Interviewer: The target is a plasmid stabilization system protein from Bacteroidia: MEDYKISWTSRAVKDLRKIYNFYTEQIGEDKAFEIIQSLVNQVDILSDSKFVEIGAVDEQFSHLKRTYKKLIEHNIKITYRTSDNSNTVYINRVFDTRQNPNKNK

The starting design is a nanobody, numbered sequentially along its chain: QVQLQESGGGLVQAGGSLRLSCAASGSINVLYDLTWYRQAPGKQREWVATMEPAEPDRYASSVEGRFTLSRDNAKNTVYLQMNSLKPEDTAVYYCNLKNFGREYWGQGTQVTVSS

The predicted pose of the binder on its target:
């Protein structure tokens, strides 16, 4: 079974840093790091082709030409898409779902 | 949590090439800034090159055009390809990972460039 490569977009990396900073203030640095690690581990599961489809379609991005999917972990949504041409999963955004959903585009 | 191991150093004649490796444990390493530093005897440690996630690689002016960073995510390893080596490149080379309030150092690998 062929595995997908995981590619984090610049925006997704910046989103992770914002989440890390926010949770560091709310619950402390060690717990914030645990959240970041859990998110990264969930993303790594997407590299296995049998698990890449476990996310639901993200309807907030349905107006775009590409179809985006989502995973939710610790109240945080991870938006991604796949490219079979490059055998890659692109991680597009990482949002705290307790915020206004219209701001995670 | 993350452990770093450099390898690939050695003795090479001027004009030669070496490829250094920085192997990391753990799956998060693709999101860390990876920086190579070097330190020659009796000198201060100096910055060589940095790989930032989703950003262009950056190089010190003294090595730009001769050194190239690359990554093998399946092996959790970053490489520093060093071409056209000069005696002044002789140093212990260290890799450093930094992000999310965490910083890790390797123990270093010796590079010696003879004239």
């Amino acid at each position: 079974m062929e595995d997908y490569k995981i590619s984090w977009t610049s925006r997704a990396v910046k989103d992770l840093r914002k989440i890390y900073n926010f949770y560091t203030e709310q619950i402390g640095e060690d717990k914030a790091f645990e959240i970041i690690q859990s998110l990264v581990n969930q993303v790594d599961i997407l590299s296995d082709s049998k698990f890449v489809e476990i996310g639901a379609v993200d309807e907030q991005f349905s107006h775009l030409k590409r179809t985006y999917k989502k995973l939710i972990e610790h109240n945080i949504k991870i938006t991604y898409r796949t490219s079979d041409n490059s055998n890659t999963v692109y991680i597009n955004r990482v949002f705290d779902t307790r915020q206004n959903p219209n701001k995670n585009k | 949590q993350v452990q770093l191991q450099e390898s690939g150093g050695g003795l090479v004649q001027a004009g030669g090439s070496l490829r250094l490796s920085c192997a990391a444990s753990g799956s998060i390493n693709v999101l860390y800034d990876l920086t190579w530093y070097r330190q020659a005897p009796g000198k201060q440690r100096e910055w060589v090159a940095t790989m930032e996630p989703a950003e262009p690689d950056r190089y010190a002016s003294s090595v730009e055009g001769r050194f190239t960073l690359s990554r093998d995510n399946a092996k959790n390893t970053v490489y520093l390809q060093m071409n056209s080596l000069k005696p002044e490149d002789t140093a212990v080379y260290y890799c450093n990972l930094k992000n999310f309030g965490r910083e890790y150092w390797g123990q270093g690998t010796q590079v010696t460039v003879s004239s």

How does it sit?

Designer: Mostly against the target's helices. In CDR1, Ser27 hydrogen-bonds to target Asp44, while Ile28 and Leu31 cover a patch around target Val40. CDR2 meets target Ser10 and Val13. In CDR3, Phe100 nestles among target Leu16, Arg17, Tyr20, Phe33 and Ile36, and Arg102 forms salt bridges with target Glu29 and Asp30. All structures and binding outcomes here are computed, not measured.

Interviewer: Predict the consequence of phenylalanine in place of Arg102 for target engagement.

Designer: Probably weaker engagement, so the parent, our best design so far, stays. The variant has no reliable pose. Phenylalanine cannot replace arginine's salt bridges to target Glu29 and Asp30, a likely reason for the loss.

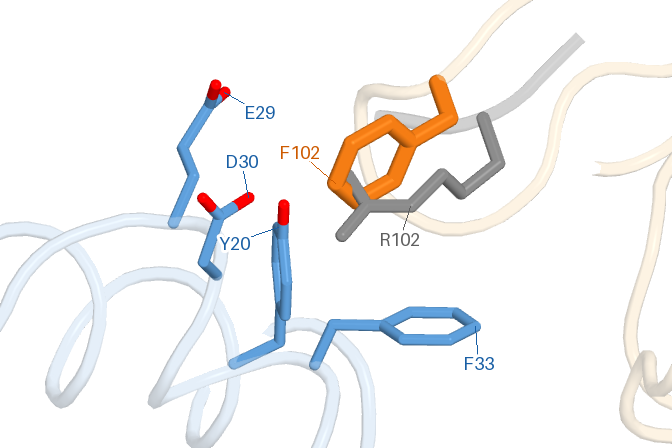
Phenylalanine in place of Arg102 near target Glu29, Asp30 and Phe33, with the old side chain gray, the new orange and target residues blue. Each close-up shows one of several predicted models, with close polar atoms joined by dashes; the text follows the consensus of the predictions, so the two can differ.

Interviewer: Should alanine in place of CDR1's Tyr32 count as a gain-of-binding variant?

Designer: Yes, it is predicted to gain, and becomes the parent. Tyrosine only grazes target Phe33, and alanine makes no lasting contact. Binder Asn99 now meets Phe33 and Arg102 leans on target Glu29, while Phe100 loses Phe33 and its backbone hydrogen bond to target Tyr20. This mixed exchange doesn't clearly explain the gain.

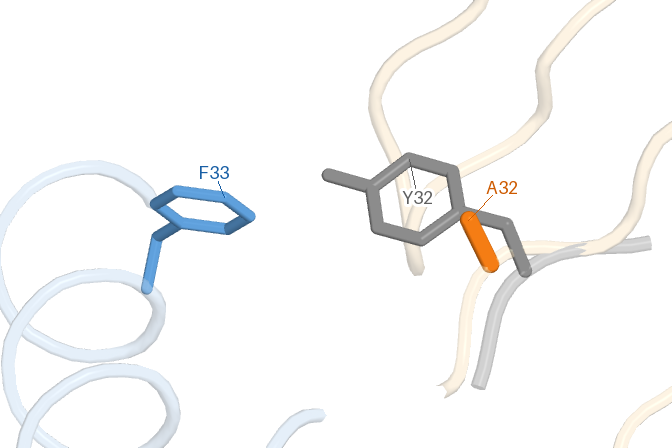
Alanine in place of Tyr32, beside target Phe33.

Interviewer: With asparagine in place of CDR1's Asp33, does it bind more tightly or loosely than the parent?

Designer: Neither; predicted binding is about the same, and aspartate stays. Its salt bridge to target Arg17 dwindles to a glancing contact with neutral asparagine, suggesting that this charge pair contributes little.

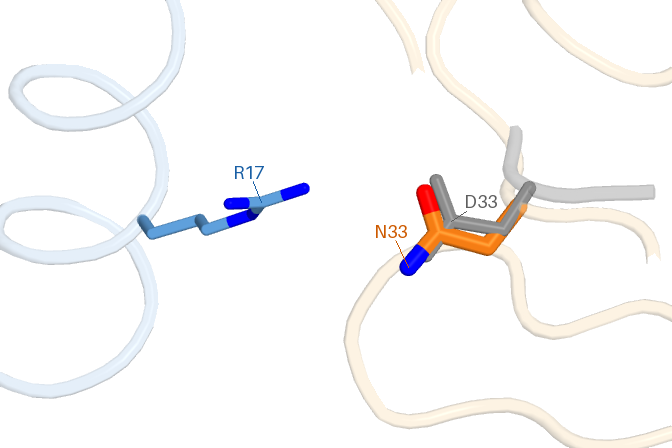
Asparagine in place of Asp33, beside target Arg17.

Interviewer: Up, down or flat: binding with valines in place of Phe100 and Gly101, and alanine in place of Arg102?

Designer: Far down in the prediction, with no dependable pose. The aromatic ring and the charge both disappear, and valine restricts the backbone where glycine hydrogen-bonds to target Tyr20. Any of these could matter.

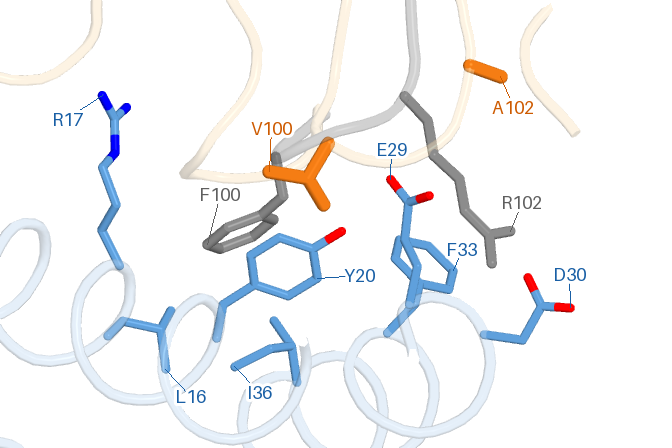
Valine in place of Phe100 and alanine in place of Arg102, near target Tyr20, Glu29, Asp30 and Phe33.

Interviewer: What do you predict for asparagine in place of Ser27 and glycine in place of Leu34, both in CDR1?

Designer: Probably stronger engagement, and both carry forward. Ser27 has no persistent contact in this parent, whereas asparagine's longer amide side chain rests against target Gln37 and hydrogen-bonds to it. Neither residue at 34 holds the target. The new bond is a plausible cause, though the substitutions aren't separated.

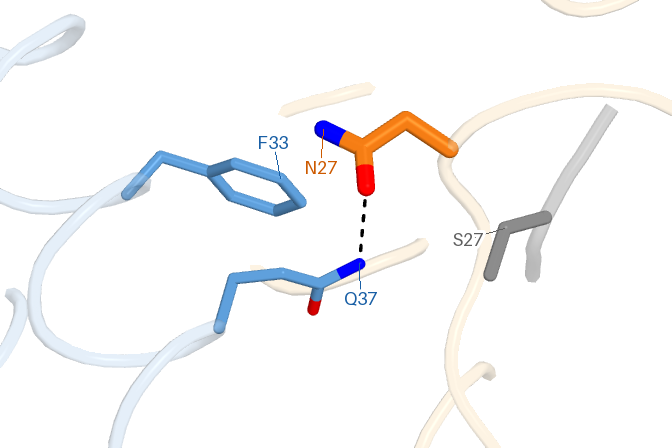
Asparagine in place of Ser27, near target Phe33 and Gln37.

Interviewer: Is aspartate in place of Phe100 a gain-of-binding variant?

Designer: No, it is predicted to lose heavily, and its placement is uncertain. The ring fills a largely hydrophobic pocket lined by target Leu16, Tyr20, Phe33 and Ile36. A short, charged side chain would leave space unfilled and be costly to bury, even near target Arg17.

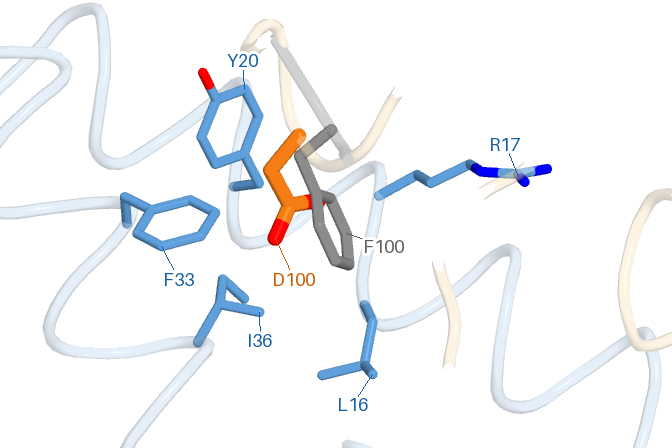
Aspartate in place of Phe100, laid onto the parent's pose among target Leu16, Arg17, Tyr20, Phe33 and Ile36.

Interviewer: Tighter or looser with leucine in place of Asn29, tyrosine in place of Phe100 and glutamate in place of Gly101?

Designer: Much looser, the model suggests, with no trustworthy pose. Leucine cannot reproduce the hydrogen bond from CDR1's Asn29 to target Gln37, tyrosine brings a hydroxyl to the pocket, and glutamate adds negative charge near an acidic patch. Their effects can't be disentangled.

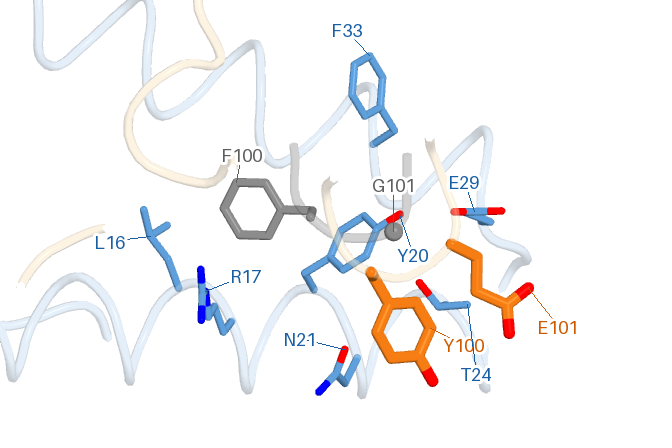
Tyrosine in place of Phe100 and glutamate in place of Gly101, near target Arg17, Tyr20, Glu29 and Phe33.

Interviewer: Up, down or flat with glutamine in place of Phe100 and tyrosine in place of Arg102?

Designer: Sharply down, as computed, and no clear pose emerges. Polar glutamine seems ill suited to the pocket, and tyrosine offers no positive charge to target Glu29 and Asp30.

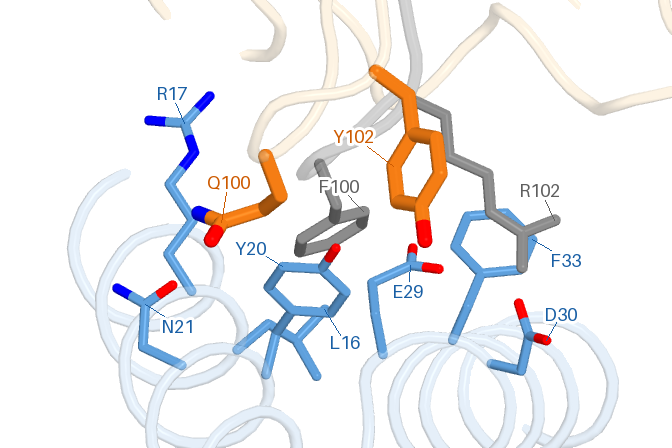
Glutamine in place of Phe100 and tyrosine in place of Arg102, laid onto the parent's pose near target Tyr20, Glu29, Asp30 and Phe33.

Interviewer: Predict engagement with leucine in place of Phe100 and tryptophan in place of Arg102.

Designer: Probably far weaker, without a settled pose. Leucine is hydrophobic but lacks the ring's broad face, and tryptophan cannot form arginine's salt bridges. Hydrophobicity alone apparently doesn't serve this pair of positions.

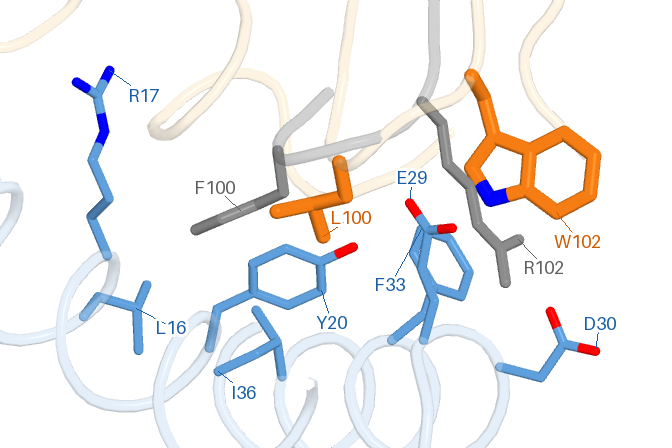
Leucine in place of Phe100 and tryptophan in place of Arg102, near target Tyr20, Glu29, Asp30 and Ile36.

Interviewer: Is binding gained with arginine in place of Val30, tyrosine in place of Ala32 and threonine in place of CDR2's Asp57?

Designer: Yes, a gain is predicted, making this the parent. CDR1's Val30 only brushes target Trp8 and Val40, while arginine reaches target Asp44 for a salt bridge. Threonine and the restored tyrosine make no sustained contact. Binder Pro53 picks up target Val13, and the backbone bond to target Tyr20 passes from Gly101 to Phe100. The salt bridge may drive the gain, but it isn't isolated.

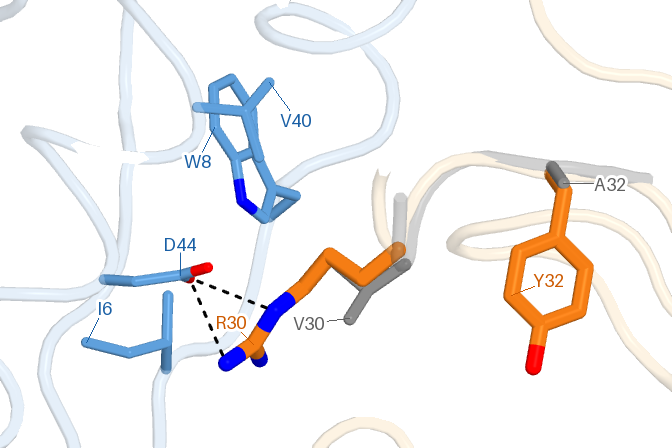
Arginine in place of Val30 and tyrosine in place of Ala32, with target Trp8, Val40 and Asp44.

Interviewer: Tighter or looser with tyrosine in place of Asn29?

Designer: Much looser in the model. Tyrosine spreads across target Phe33, Ile36, Gln37 and Val40, but asparagine's side-chain and backbone hydrogen bonds to Gln37 vanish. Binder Asn27 and Phe100 both lose Phe33, and Phe100 loses its bond to target Tyr20. The bulky ring seems to unseat its neighbours.

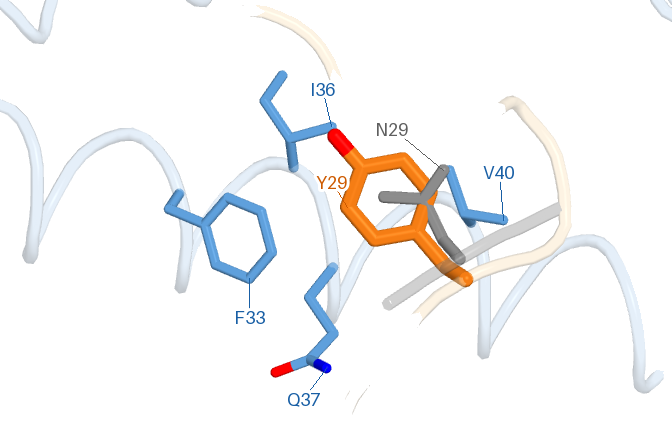
Tyrosine in place of Asn29, against target Phe33, Ile36, Gln37 and Val40.

Interviewer: Up, down or flat with isoleucine in place of Leu31, proline in place of Ala54 and leucine in place of Phe100?

Designer: Far down, by prediction. Isoleucine keeps target Trp8 and adds Leu16, while proline keeps target Ser10 and trades Thr9 for Val13, which binder Pro53 loses. Leucine at 100 no longer reaches target Leu16 or Arg17. An underfilled pocket is a reasonable suspect, though not the only one.

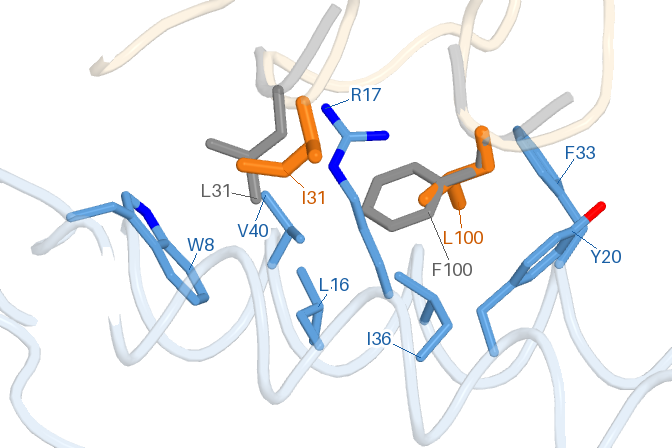
Leucine in place of Phe100 and isoleucine in place of Leu31, near target Trp8, Leu16, Arg17 and Tyr20.

Interviewer: What follows from leucine in place of Asn29 and lysine in place of Arg30?

Designer: Probably much weaker engagement. Leucine lies against target Gln37 without hydrogen-bonding, and lysine, though positive, fails to hold target Asp44. Binder Arg102 also loses its salt bridge to target Glu29. Similar size or charge doesn't guarantee the same interactions.

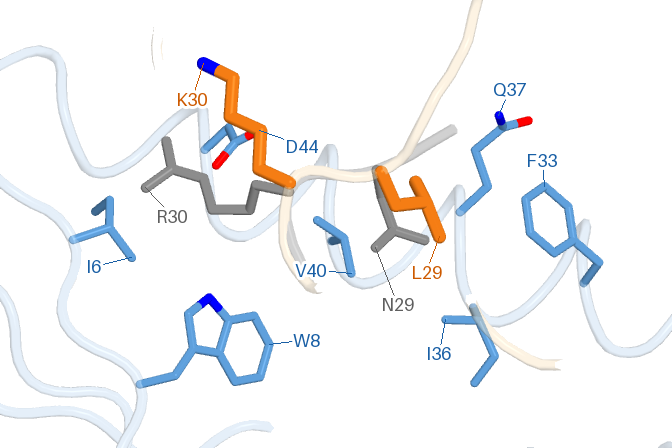
Leucine in place of Asn29 and lysine in place of Arg30, near target Gln37, Val40 and Asp44.

Interviewer: Do glutamine in place of Asn29 and proline in place of Gly101 make a gain-of-binding variant?

Designer: No, a large loss is predicted, and the pose is unresolved. Glutamine's extra carbon may misplace the amide facing target Gln37. Gly101 hardly touches the target, but proline could distort the loop between Phe100 and Arg102.

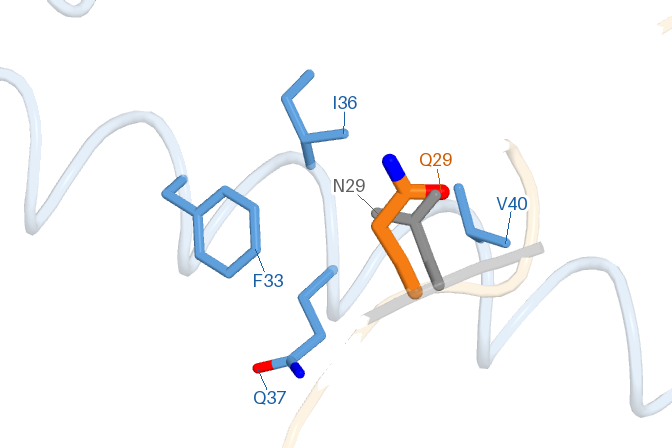
Glutamine in place of Asn29, near target Phe33, Ile36, Gln37 and Val40.

Interviewer: Tighter or looser with glutamate in place of Arg30, histidine in place of Asn99 and valine in place of Phe100?

Designer: Far looser, computationally. Glutamate puts like charge beside target Asp44, and valine retains only target Tyr20 and Ile36 in the pocket. Histidine keeps target Phe33 and adds a hydrogen bond to Gln37, apparently too little to compensate.

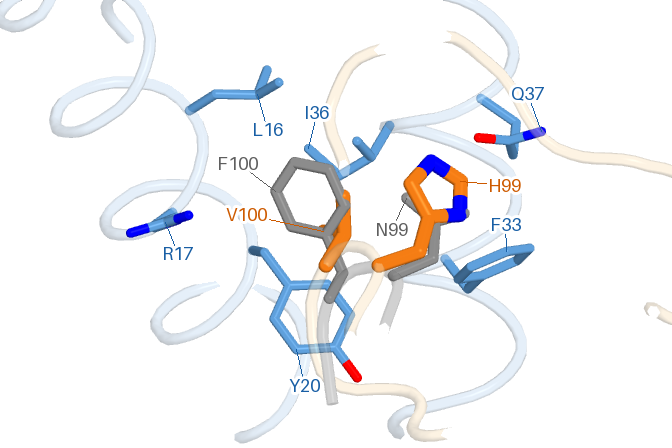
Valine in place of Phe100 and histidine in place of Asn99, near target Tyr20, Phe33, Ile36 and Gln37.

Interviewer: Up, down or flat with arginine in place of Leu31 and valine in place of Phe100?

Designer: Steeply down in the prediction, with no convincing pose. A charged side chain replaces the leucine lying on target Trp8, and valine shrinks the pocket's occupant. Both hydrophobic contacts plausibly suffer.

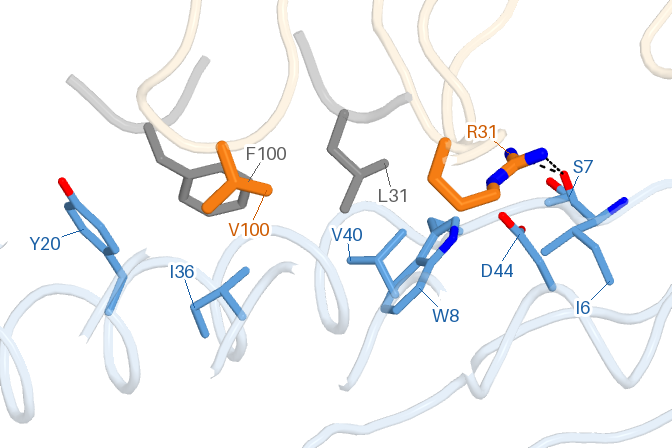
Valine in place of Phe100 and arginine in place of Leu31, near target Trp8, Tyr20, Ile36 and Val40.

Interviewer: Predict engagement with alanine in place of Gly101 and proline in place of Arg102.

Designer: Probably far weaker. Alanine gains contact with target Tyr20 and Glu29, but proline merely skims Tyr20, and the salt bridges to Glu29 and Asp30 go. Phe100 loses target Phe33 and its backbone bond, so loop shape may matter alongside charge.

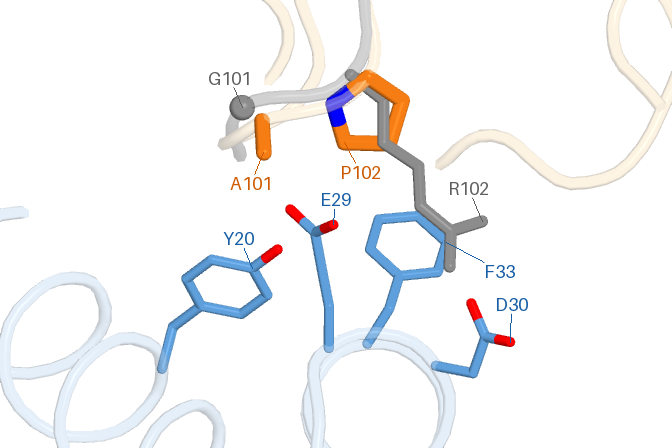
Proline in place of Arg102 and alanine in place of Gly101, near target Tyr20, Glu29, Asp30 and Phe33.

Interviewer: Is binding gained with methionine in place of Asn27 and phenylalanine in place of Arg30?

Designer: No, it is predicted to fall. Methionine gives up target Phe33 and the hydrogen bond to Gln37. Phenylalanine settles on target Trp8 and Val40 but cannot pair with Asp44. The added packing seems not to repay the lost polar contacts.

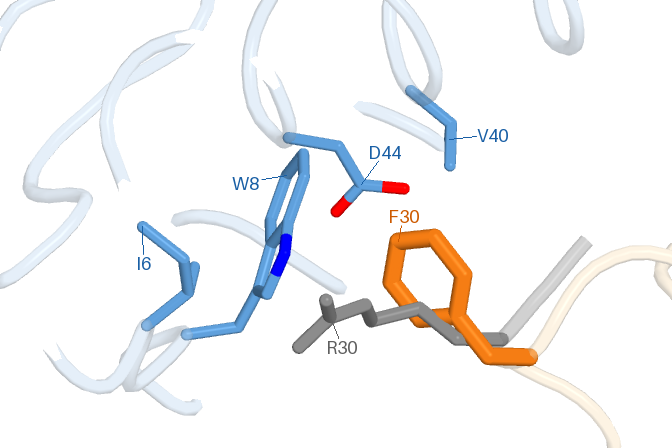
Phenylalanine in place of Arg30, near target Ile6, Trp8, Val40 and Asp44.

Interviewer: Which design comes out best overall?

Designer: The one with asparagine in place of Ser27, arginine in place of Val30, glycine in place of Leu34 and threonine in place of Asp57: QVQLQESGGGLVQAGGSLRLSCAASGNINRLYDGTWYRQAPGKQREWVATMEPAEPTRYASSVEGRFTLSRDNAKNTVYLQMNSLKPEDTAVYYCNLKNFGREYWGQGTQVTVSS

It is predicted to bind far better than the start, with moderate confidence in its interface.

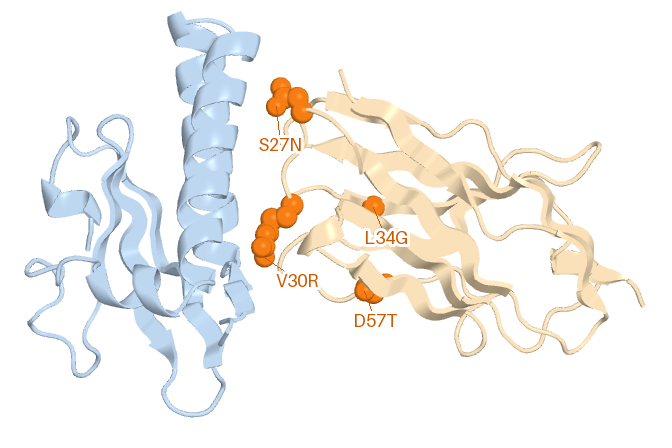
The final complex, target pale blue and binder pale orange, with side chains that differ from the start as orange spheres.

Interviewer: What does this target want from a binder?

Designer: The predictions favor phenylalanine at binder position 100, filling the pocket around target Leu16, Tyr20 and Ile36, and arginine at 102, pairing with target Glu29 and Asp30. In CDR1 they favor asparagines at 27 and 29 for target Gln37, arginine at 30 for target Asp44, and leucine at 31 on target Trp8. CDR2 adds contacts around target Ser10 and Val13, while the charge at binder position 33 seems dispensable.

Single substitutions argue against aspartate at 100, phenylalanine at 102 and tyrosine at 29. The other preferences, including flexible glycine at 101, rest on combined changes. Overall, the predictions favor avoiding small or polar residues in the pocket, negative charge facing the target's acidic residues, and hydrophobic bulk that costs a well-placed hydrogen bond or salt bridge.